# Shaping a minibinder against a Curtobacterium CdiI protein

The target, a CdiI immunity protein domain-containing protein from Curtobacterium: MENNEFFREVAARAPEFKSLLAAEFNYDWELDWPDVESVLVHDLDGASYSENEQYRDELDYLLDALPTEGVADEFFKFVGSGLSPKADLGKSARTWMVELRDRVEKNCAIKEGDAG

The starting design, a 71-residue minibinder: PPLLLFIILELLLAIIRIRRARLRIEERAREREEEGETEEDRREDAREFEKVVRSQIRRASTNISAAIANQ

Structure prediction before any mutation:
């Protein structure tokens, strides 16, 4: 079975998260950023309500579409991410995506209150 | 003055990072030359570049605003 066609379709439905993985966490991302947290602070916590809402919706879809640790790890490789969650963070891609989903949900709550 | 120097440095760093993203995209495009470049490839490159530009501008703005607030 060709996982590439499936992963291509999954990535097309999650363009903001795919760009986070491939563009921000490119193969040389450590030249621009001191750590993973600084990327998340600027790209998630610093982003607008609607940007965090889109990340939330994309992560909800991704967690459903990529139900196992192995498939999620392969998806990160497919999109060409320079981030290796196990090597860089000590956790699987899926666990990290759950944490990011929780993070953007909190951001949405905060920014909705601030947007007034 | 130290604040002005910090602002200049933050803007230069953003420019350098955006340039590096441009070079990365150009290198990838050269590697695809044998296979040909498609419309979808160009759209993906544009989305990637726009993401980096947006992120680096946001980063510089946040750092400068924080520095001004601590004046």
């Amino acid at each position: 079975m060709e996982n590439n066609e499936f992963f291509r379709e999954v990535a097309a439905r999650a363009p903001e998260f795919k760009s986070l993985l491939a563009a921000e966490f490119n193969y040389d991302w450590e030249l621009d950023w001191p750590d993973v947290e600084s990327v998340l602070v600027h790209d998630l916590d610093g982003a607008s309500y609607s940007e965090n809402e889109q990340y939330r919706d994309e992560l909800d879809y991704l967690l459903d579409a990529l139900p196992t640790e192995g498939v999620a790890d392969e998806f990160f490789k497919f999109v060409g991410s320079g981030l290796s969650p196990k090597a860089d963070l000590g956790k699987s891609a899926r666990t990290w995506m759950v944490e990011l989903r929780d993070r953007v949900e909190k951001n949405c709550a905060i920014k909705e209150g601030d947007a007034g | 003055p130290p604040l002005l120097l910090f602002i200049i440095l933050e803007l230069l760093l953003a420019i350098i990072r955006i340039r590096r993203a441009r070079l990365r995209i150009e290198e990838r495009a050269r590697e695809r030359e044998e296979e040909g470049e498609t419309e979808e490839d160009r759209r993906e490159d544009a989305r990637e570049f726009e993401k980096v530009v947006r992120s680096q501008i946001r980063r510089a703005s946040t750092n400068i605003s924080a520095a001004i607030a601590n004046q």

The site was largely helical and rich in acidic residues, among them target Glu16, Glu24, Asp32, Asp43 and Glu51, with Leu20, Ala23 and Trp33 offering nonpolar surface. The binder laid its second helix along this site, while its first helix reached target Asn26, Tyr27, Leu31 and Asp32. All structures and effects on binding described here were computed, not measured. Mutations always refer to the binder, and the target's residues are marked as such.

## The binder's second helix

The first variant combined p.Glu48Gln and p.Gln56Asn. Glu48 had rested on target Ala23, and Gln56 had grazed target Glu24 and Trp33. The prediction was essentially no change from the starting design, which was kept. Gln48 lay against target Ser19 and Ala23, while the shorter Asn56 made no lasting contact. Neither the charge at 48 nor the reach at 56 seemed essential.

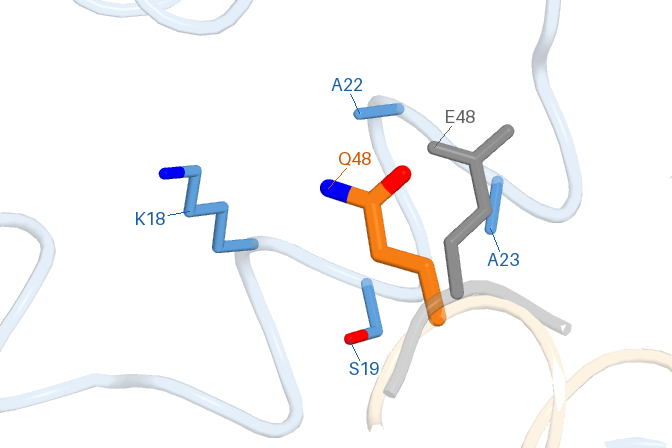
Binder p.Glu48Gln near target Lys18, Ser19 and Ala23, with the old side chain gray, the new one orange and target residues blue. Each close-up shows one of several predicted models, with close polar atoms joined by dashes; some don't hold up in repeat predictions, and the text doesn't count them.

Next came p.Arg59Lys with p.Thr62Phe. Arg59 had hydrogen-bonded to the backbone of target Asp32 and lain against target Trp33 and His42; Thr62 had also touched that histidine. The variant's predicted grip loosened. Both replacements kept the same partners, so the contacts did not explain the loss, though lysine lacks the flat guanidinium group that suits aromatic neighbours.

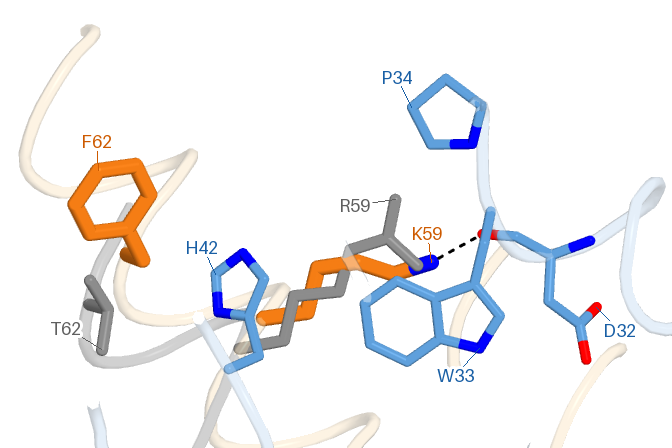
Binder p.Arg59Lys and p.Thr62Phe with target Asp32, Trp33 and His42.

Another variant paired p.Arg59Lys with p.Arg54Lys, changing an arginine that had formed salt bridges with target Glu16 and Glu51. With both lysines in place, predicted binding fell. Lys59 again kept its partners, but Lys54 only brushed target Glu51. Arginine's longer, forked side chain may have been better at spanning the glutamates, and contacts gained elsewhere did not compensate.

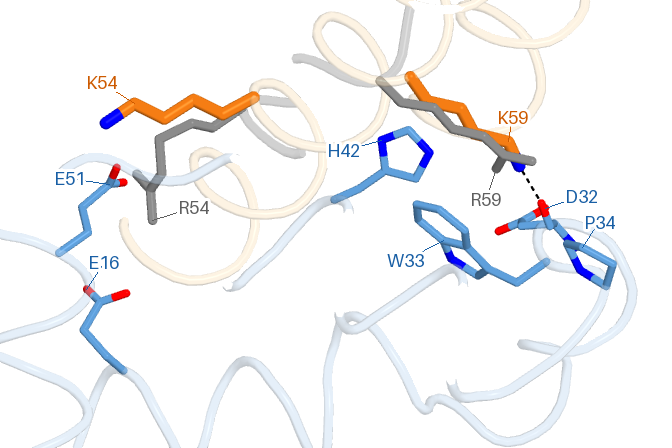
Binder p.Arg59Lys and p.Arg54Lys with target Glu16, Asp32, Trp33, His42 and Glu51.

The mutations p.Glu44Met and p.Arg58Leu replaced charged residues with nonpolar ones. Glu44 had paired with target Lys18, while Arg58 had paired with target Glu51, covered target Gly46 and Ala47, and hydrogen-bonded to that glycine's backbone. The modelled result was a large regression. No reliable binding arrangement emerged, perhaps because salt bridges at widely separated points were removed together.

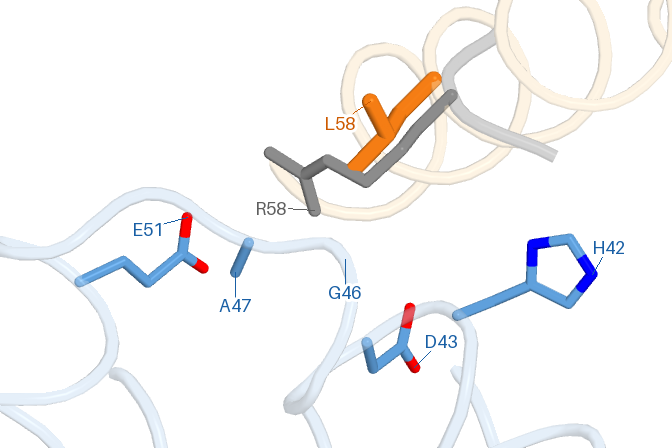
Binder p.Arg58Leu with target Gly46, Ala47 and Glu51.

Then p.Arg59Lys, at the contact with target Asp32, Trp33 and His42, was joined by p.Val52Phe. Val52 had sat against target Ala23. The predicted grip loosened sharply, and the binder could not be placed with confidence. Since the other Lys59 variants had suffered less, a bulky ring crowding the alanine was a plausible additional cause.

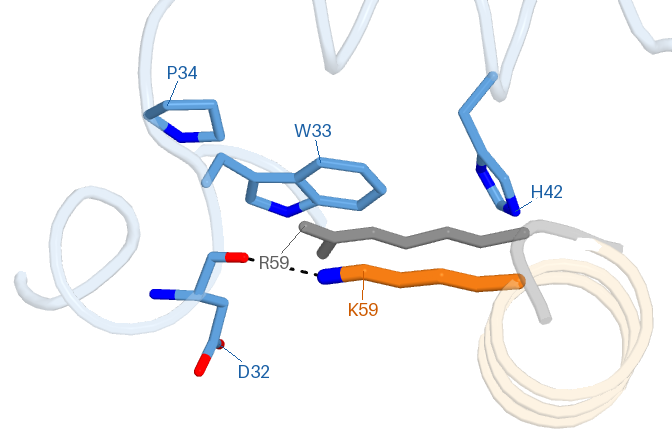
Binder p.Arg59Lys with target Asp32, Trp33 and His42.

The pair p.Glu44Lys and p.Arg59Asn reversed the charge facing target Lys18 and shortened the residue that had reached target Asp32, Trp33 and His42. With these in place, computed binding fell steeply. The binder's position was again uncertain. Repulsion between lysines and lost reach at 59 could each have contributed.

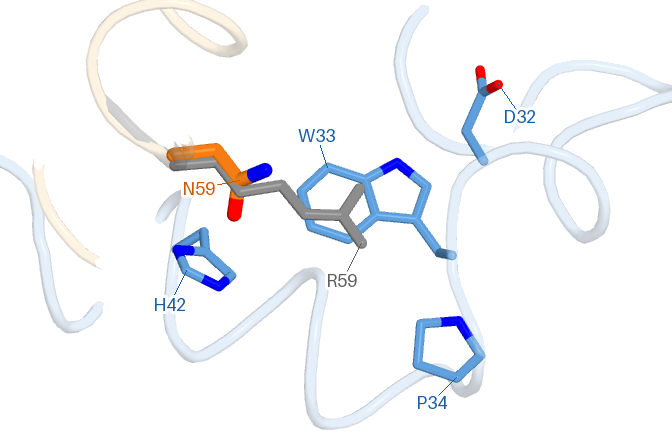
Binder p.Arg59Asn, with the variant laid onto the earlier design's pose, beside target Asp32, Trp33 and His42.

In the following variant, p.Gln56Phe enlarged the residue that had skimmed target Glu24 and Trp33, and p.Arg59Glu reversed the charge beside target Asp32. The prediction was a large regression from the best design so far, still the starting one. No dependable complex formed in the model. Glutamate cannot donate arginine's backbone hydrogen bond and would face an acidic surface, although the phenylalanine might also have interfered.

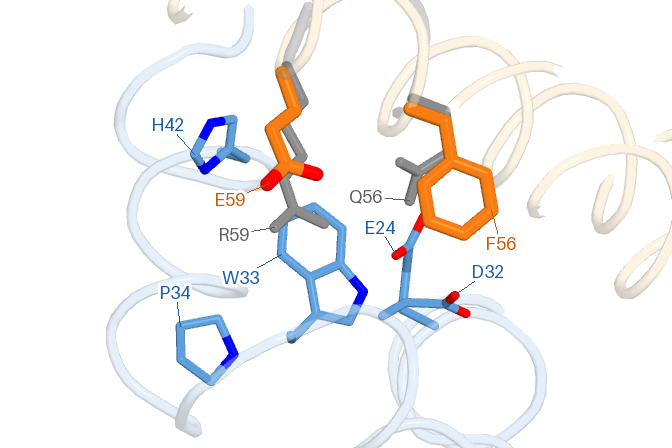
Binder p.Arg59Glu and p.Gln56Phe with target Glu24, Asp32, Trp33 and His42.

## Beside target Ser19 and Leu20

The next mutations were p.Leu9Ala and p.Lys51Phe. Leu9 had made no sustained target contact. Lys51 had lain along target Ser19 and Leu20, with a salt bridge to target Glu16 and a hydrogen bond to target Tyr55. The predicted grip tightened greatly, and this became the best design so far, carrying both mutations forward.

Phe51 gave up those polar bonds and settled against target Ser19, Leu20 and Glu24. Elsewhere, binder Arg17 gained a salt bridge to target Asp32, and binder Gln56 a hydrogen bond to target Glu24. A broad ring probably covered the leucine better than a flexible lysine had. Ala9 remained out of contact, but an indirect contribution could not be excluded.

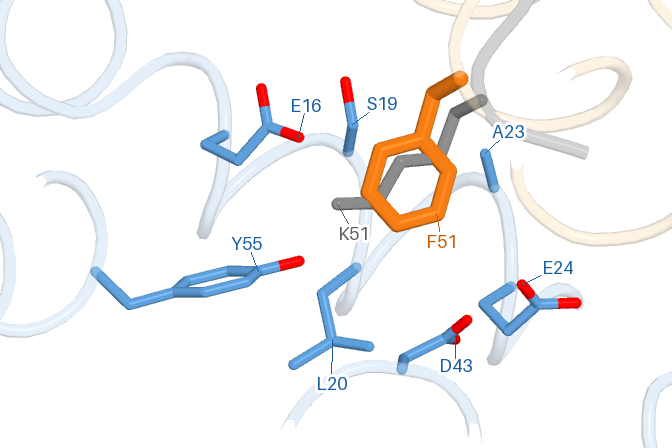
Binder p.Lys51Phe with target Glu16, Ser19, Leu20, Glu24 and Tyr55.

On this background, p.Glu48Asp shortened the residue resting on target Ala23, and p.Phe51Tyr added a hydroxyl to the ring over target Ser19, Leu20 and Glu24. With both in place, predicted binding rose, and the variant became the best design so far.

Asp48 still touched target Ala23, but added a salt bridge to target Lys18 and a hydrogen bond to target Ser19. Tyr51 kept the ring's contacts, extended them to target Glu16 and Asp43, and hydrogen-bonded to target Asp43 and Tyr55. Tyrosine appeared to suit a nonpolar patch with a polar rim, though either mutation could have supplied the gain.

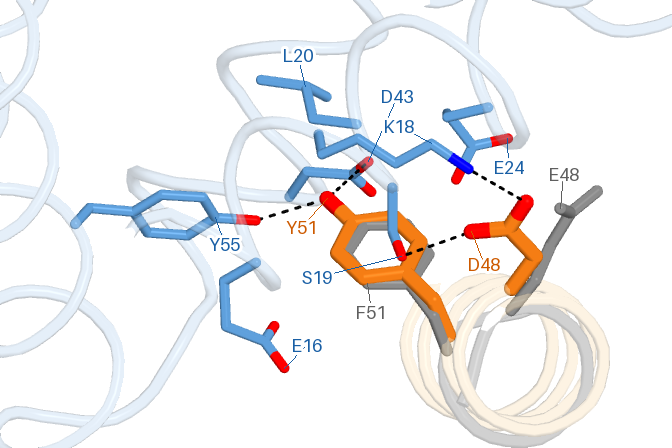
Binder p.Phe51Tyr and p.Glu48Asp with target Lys18, Ser19, Leu20, Asp43 and Tyr55.

## Across both binder helices

A further variant carried p.Glu27Asp and p.Arg59Pro. Glu27 had scarcely met target Tyr27, whereas Arg59 still engaged target Asp32, Trp33 and His42. The computed outcome was a large regression. Neither new residue held a target contact. Proline was the likelier cause, since it both removed the long side chain and tends to disrupt helices.

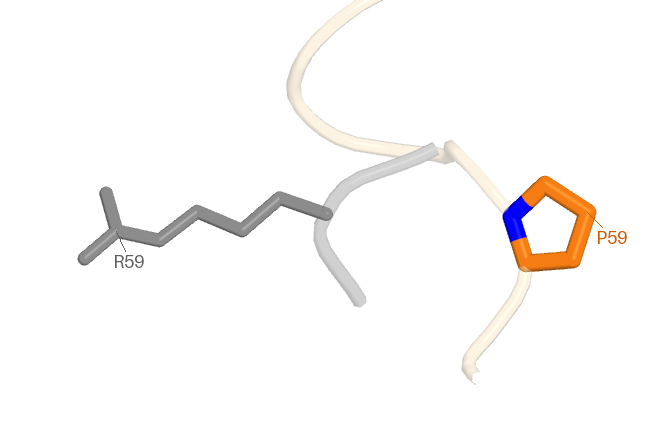
Binder p.Arg59Pro, with the old binder laid onto the new pose and no target residue close enough to be drawn.

The mutations p.Arg24Ser and p.Arg47Gln followed. Arg24 had leaned on target Asn26 and Tyr27, and Arg47 had lightly touched target Pro15 and Ser19. The modelled grip loosened. Gln47 gained hydrogen bonds to target Ser19 and the backbone of target Pro15, but Ser24 lost touch with the loop. That loss, or the removal of positive charge near an acidic target, may have outweighed the new bonds.

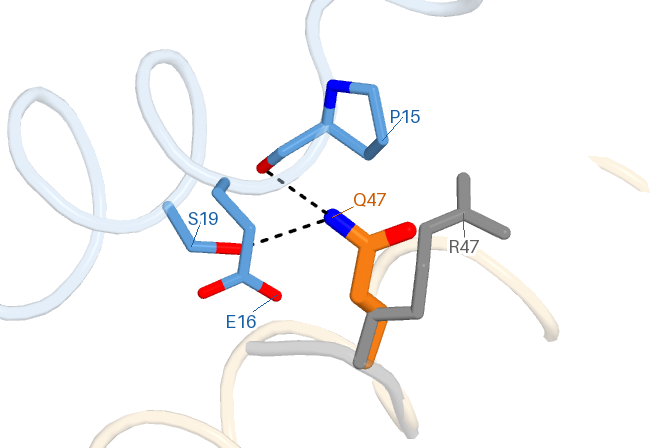
Binder p.Arg47Gln with target Pro15, Glu16 and Ser19.

Next, p.Tyr51Arg replaced the ring that covered target Leu20 and bonded to target Asp43 and Tyr55, while p.Gln56Ser shortened the residue grazing target Glu24 and Trp33. With these in place, predicted binding fell. Arg51 formed salt bridges with target Glu16, Glu24 and Asp43 and still touched target Leu20; Ser56 had no steady partner. Charged groups are costly to strip of water, which may explain why an impressive network did not match the ring.

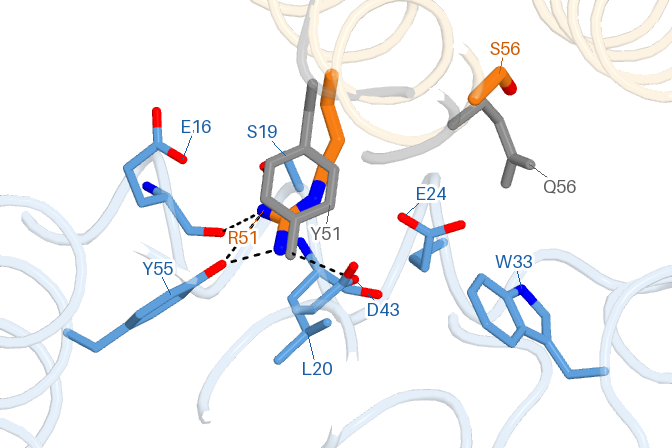
Binder p.Tyr51Arg and p.Gln56Ser with target Glu16, Leu20, Glu24, Trp33 and Asp43.

The variant with p.Asp41Tyr and p.Arg58Gln altered residues that had formed salt bridges with target Arg8 and Glu51, respectively. The prediction was about level with the best design so far, which was retained. Tyr41 only brushed target Arg8, and Gln58 only brushed target His42. The backbone at binder positions 55 and 59 gained hydrogen bonds to that histidine, possibly offsetting the losses. Arg58 thus seemed dispensable in this setting.

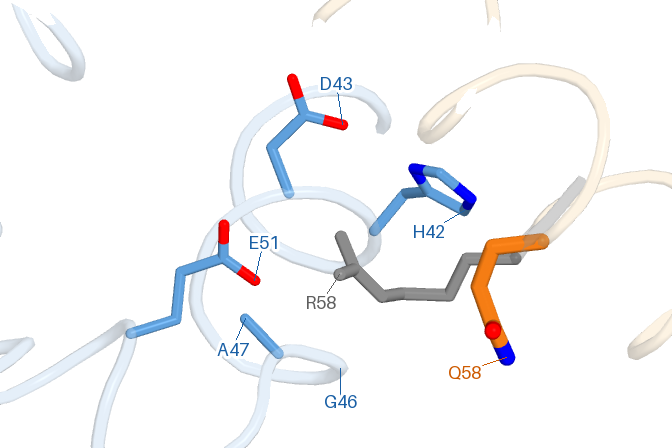
Binder p.Arg58Gln with target His42, Gly46, Ala47 and Glu51.

## Around target Asp32 and His42

Arg17 had lain against target Asp32 and paired with its charge, while Gln56 had been a marginal neighbour of target Glu24 and Trp33. The next variant introduced p.Arg17Gln and p.Gln56Glu. Its predicted grip loosened. Gln17 hardly reached the aspartate, and Glu56 put a negative charge close to target Glu24. Either repulsion or the diminished contact at 17 could have been responsible.

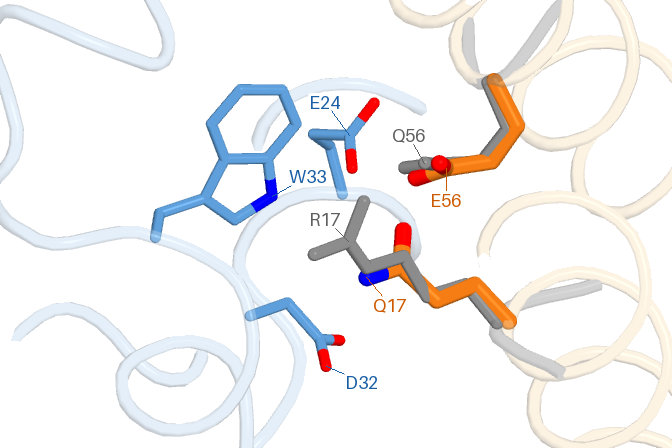
Binder p.Arg17Gln and p.Gln56Glu with target Glu24, Asp32 and Trp33.

Then came p.Arg20Pro and p.Glu40Asp. Arg20 had formed a salt bridge with target Asp32, and Glu40 had just reached target Arg8. With these mutations in place, computed binding fell. Both positions lost contact, and binder Arg17 also lost its salt bridge to target Asp32. Proline may have distorted the first helix as well as removing a charge.

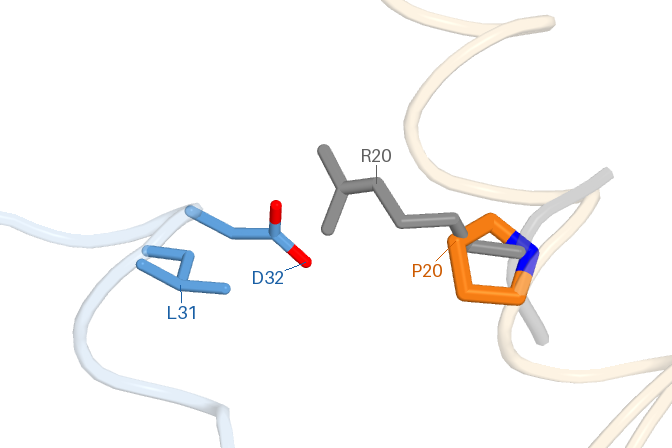
Binder p.Arg20Pro with target Leu31 and Asp32.

The pair p.Arg58Asn and p.Arg59Phe changed adjacent arginines, the first facing target Gly46, Ala47 and Glu51, the second target Asp32, Trp33 and His42. The prediction was a large regression. Asn58 had no lasting contact, while Phe59 stayed against the aromatic residues but lost the hydrogen bond to the target's Asp32 backbone. Because glutamine had been tolerated at 58, the result suggested that packing alone was insufficient at 59.

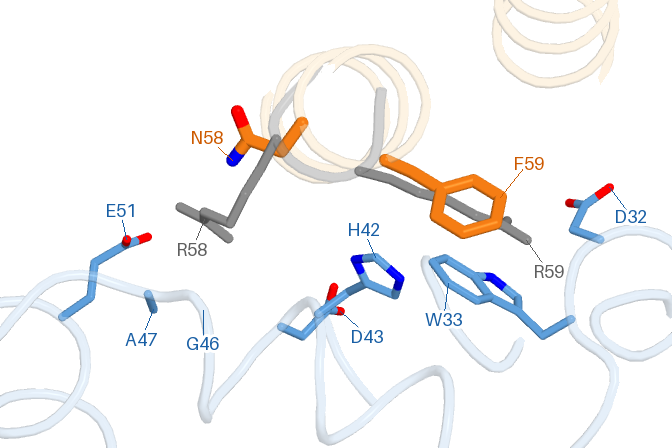
Binder p.Arg59Phe and p.Arg58Asn with target Asp32, Trp33, His42 and Glu51.

Another variant combined p.Arg17Ile, at a salt bridge with target Asp32, and p.Thr38Ile, at a loop position without steady target contact. The modelled grip neither tightened nor loosened appreciably, and the mutations were not kept. Ile17 still lay against the aspartate, and Ile38 stayed clear of the target. Charge at 17 therefore seemed optional, which pointed to lost packing or Glu56 as the trouble in the earlier Gln17 variant.

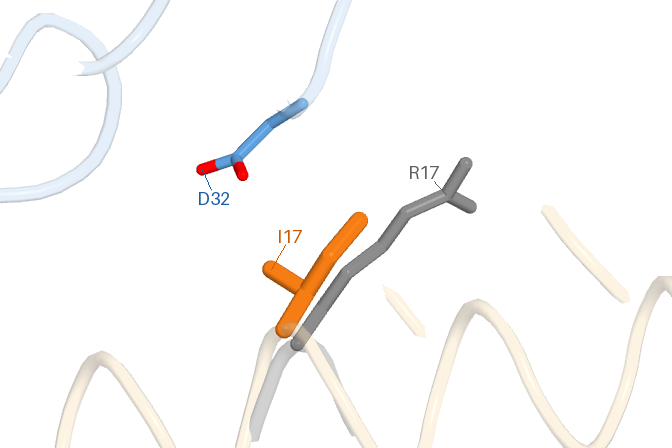
Binder p.Arg17Ile with target Asp32.

## What this target wants from a binder

The best design overall carried p.Leu9Ala, p.Glu48Asp and p.Lys51Tyr: PPLLLFIIAELLLAIIRIRRARLRIEERAREREEEGETEEDRREDARDFEYVVRSQIRRASTNISAAIANQ

Its predicted binding was far better than that of the starting design, and its modelled interface was confident.

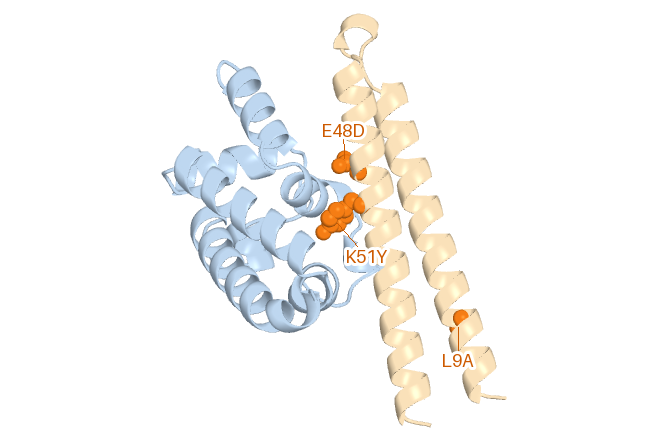
The whole final complex, with the target pale blue, the binder pale orange and side chains that differ from the start as orange spheres.

The predictions favored an aromatic ring at binder position 51 over target Ser19 and Leu20, best of all tyrosine bonding to target Asp43 and Tyr55, accompanied by Asp48 facing target Lys18. They also favored Arg59 against target Asp32, Trp33 and His42: every variant replacing it fared worse, although each carried a second mutation.

With less certainty, they supported keeping binder Arg54 near target Glu16 and Glu51, Arg20 near target Asp32, Arg24 on the target's Asn26–Tyr27 loop, Glu44 near target Lys18, and the compact Val52 against target Ala23. Binder positions 17, 41 and 58 tolerated some uncharged replacements. The predictions argued against prolines in the contacting helices, bulk at 52, like charges facing target Lys18 or Glu24, and trading the ring at 51 for salt bridges.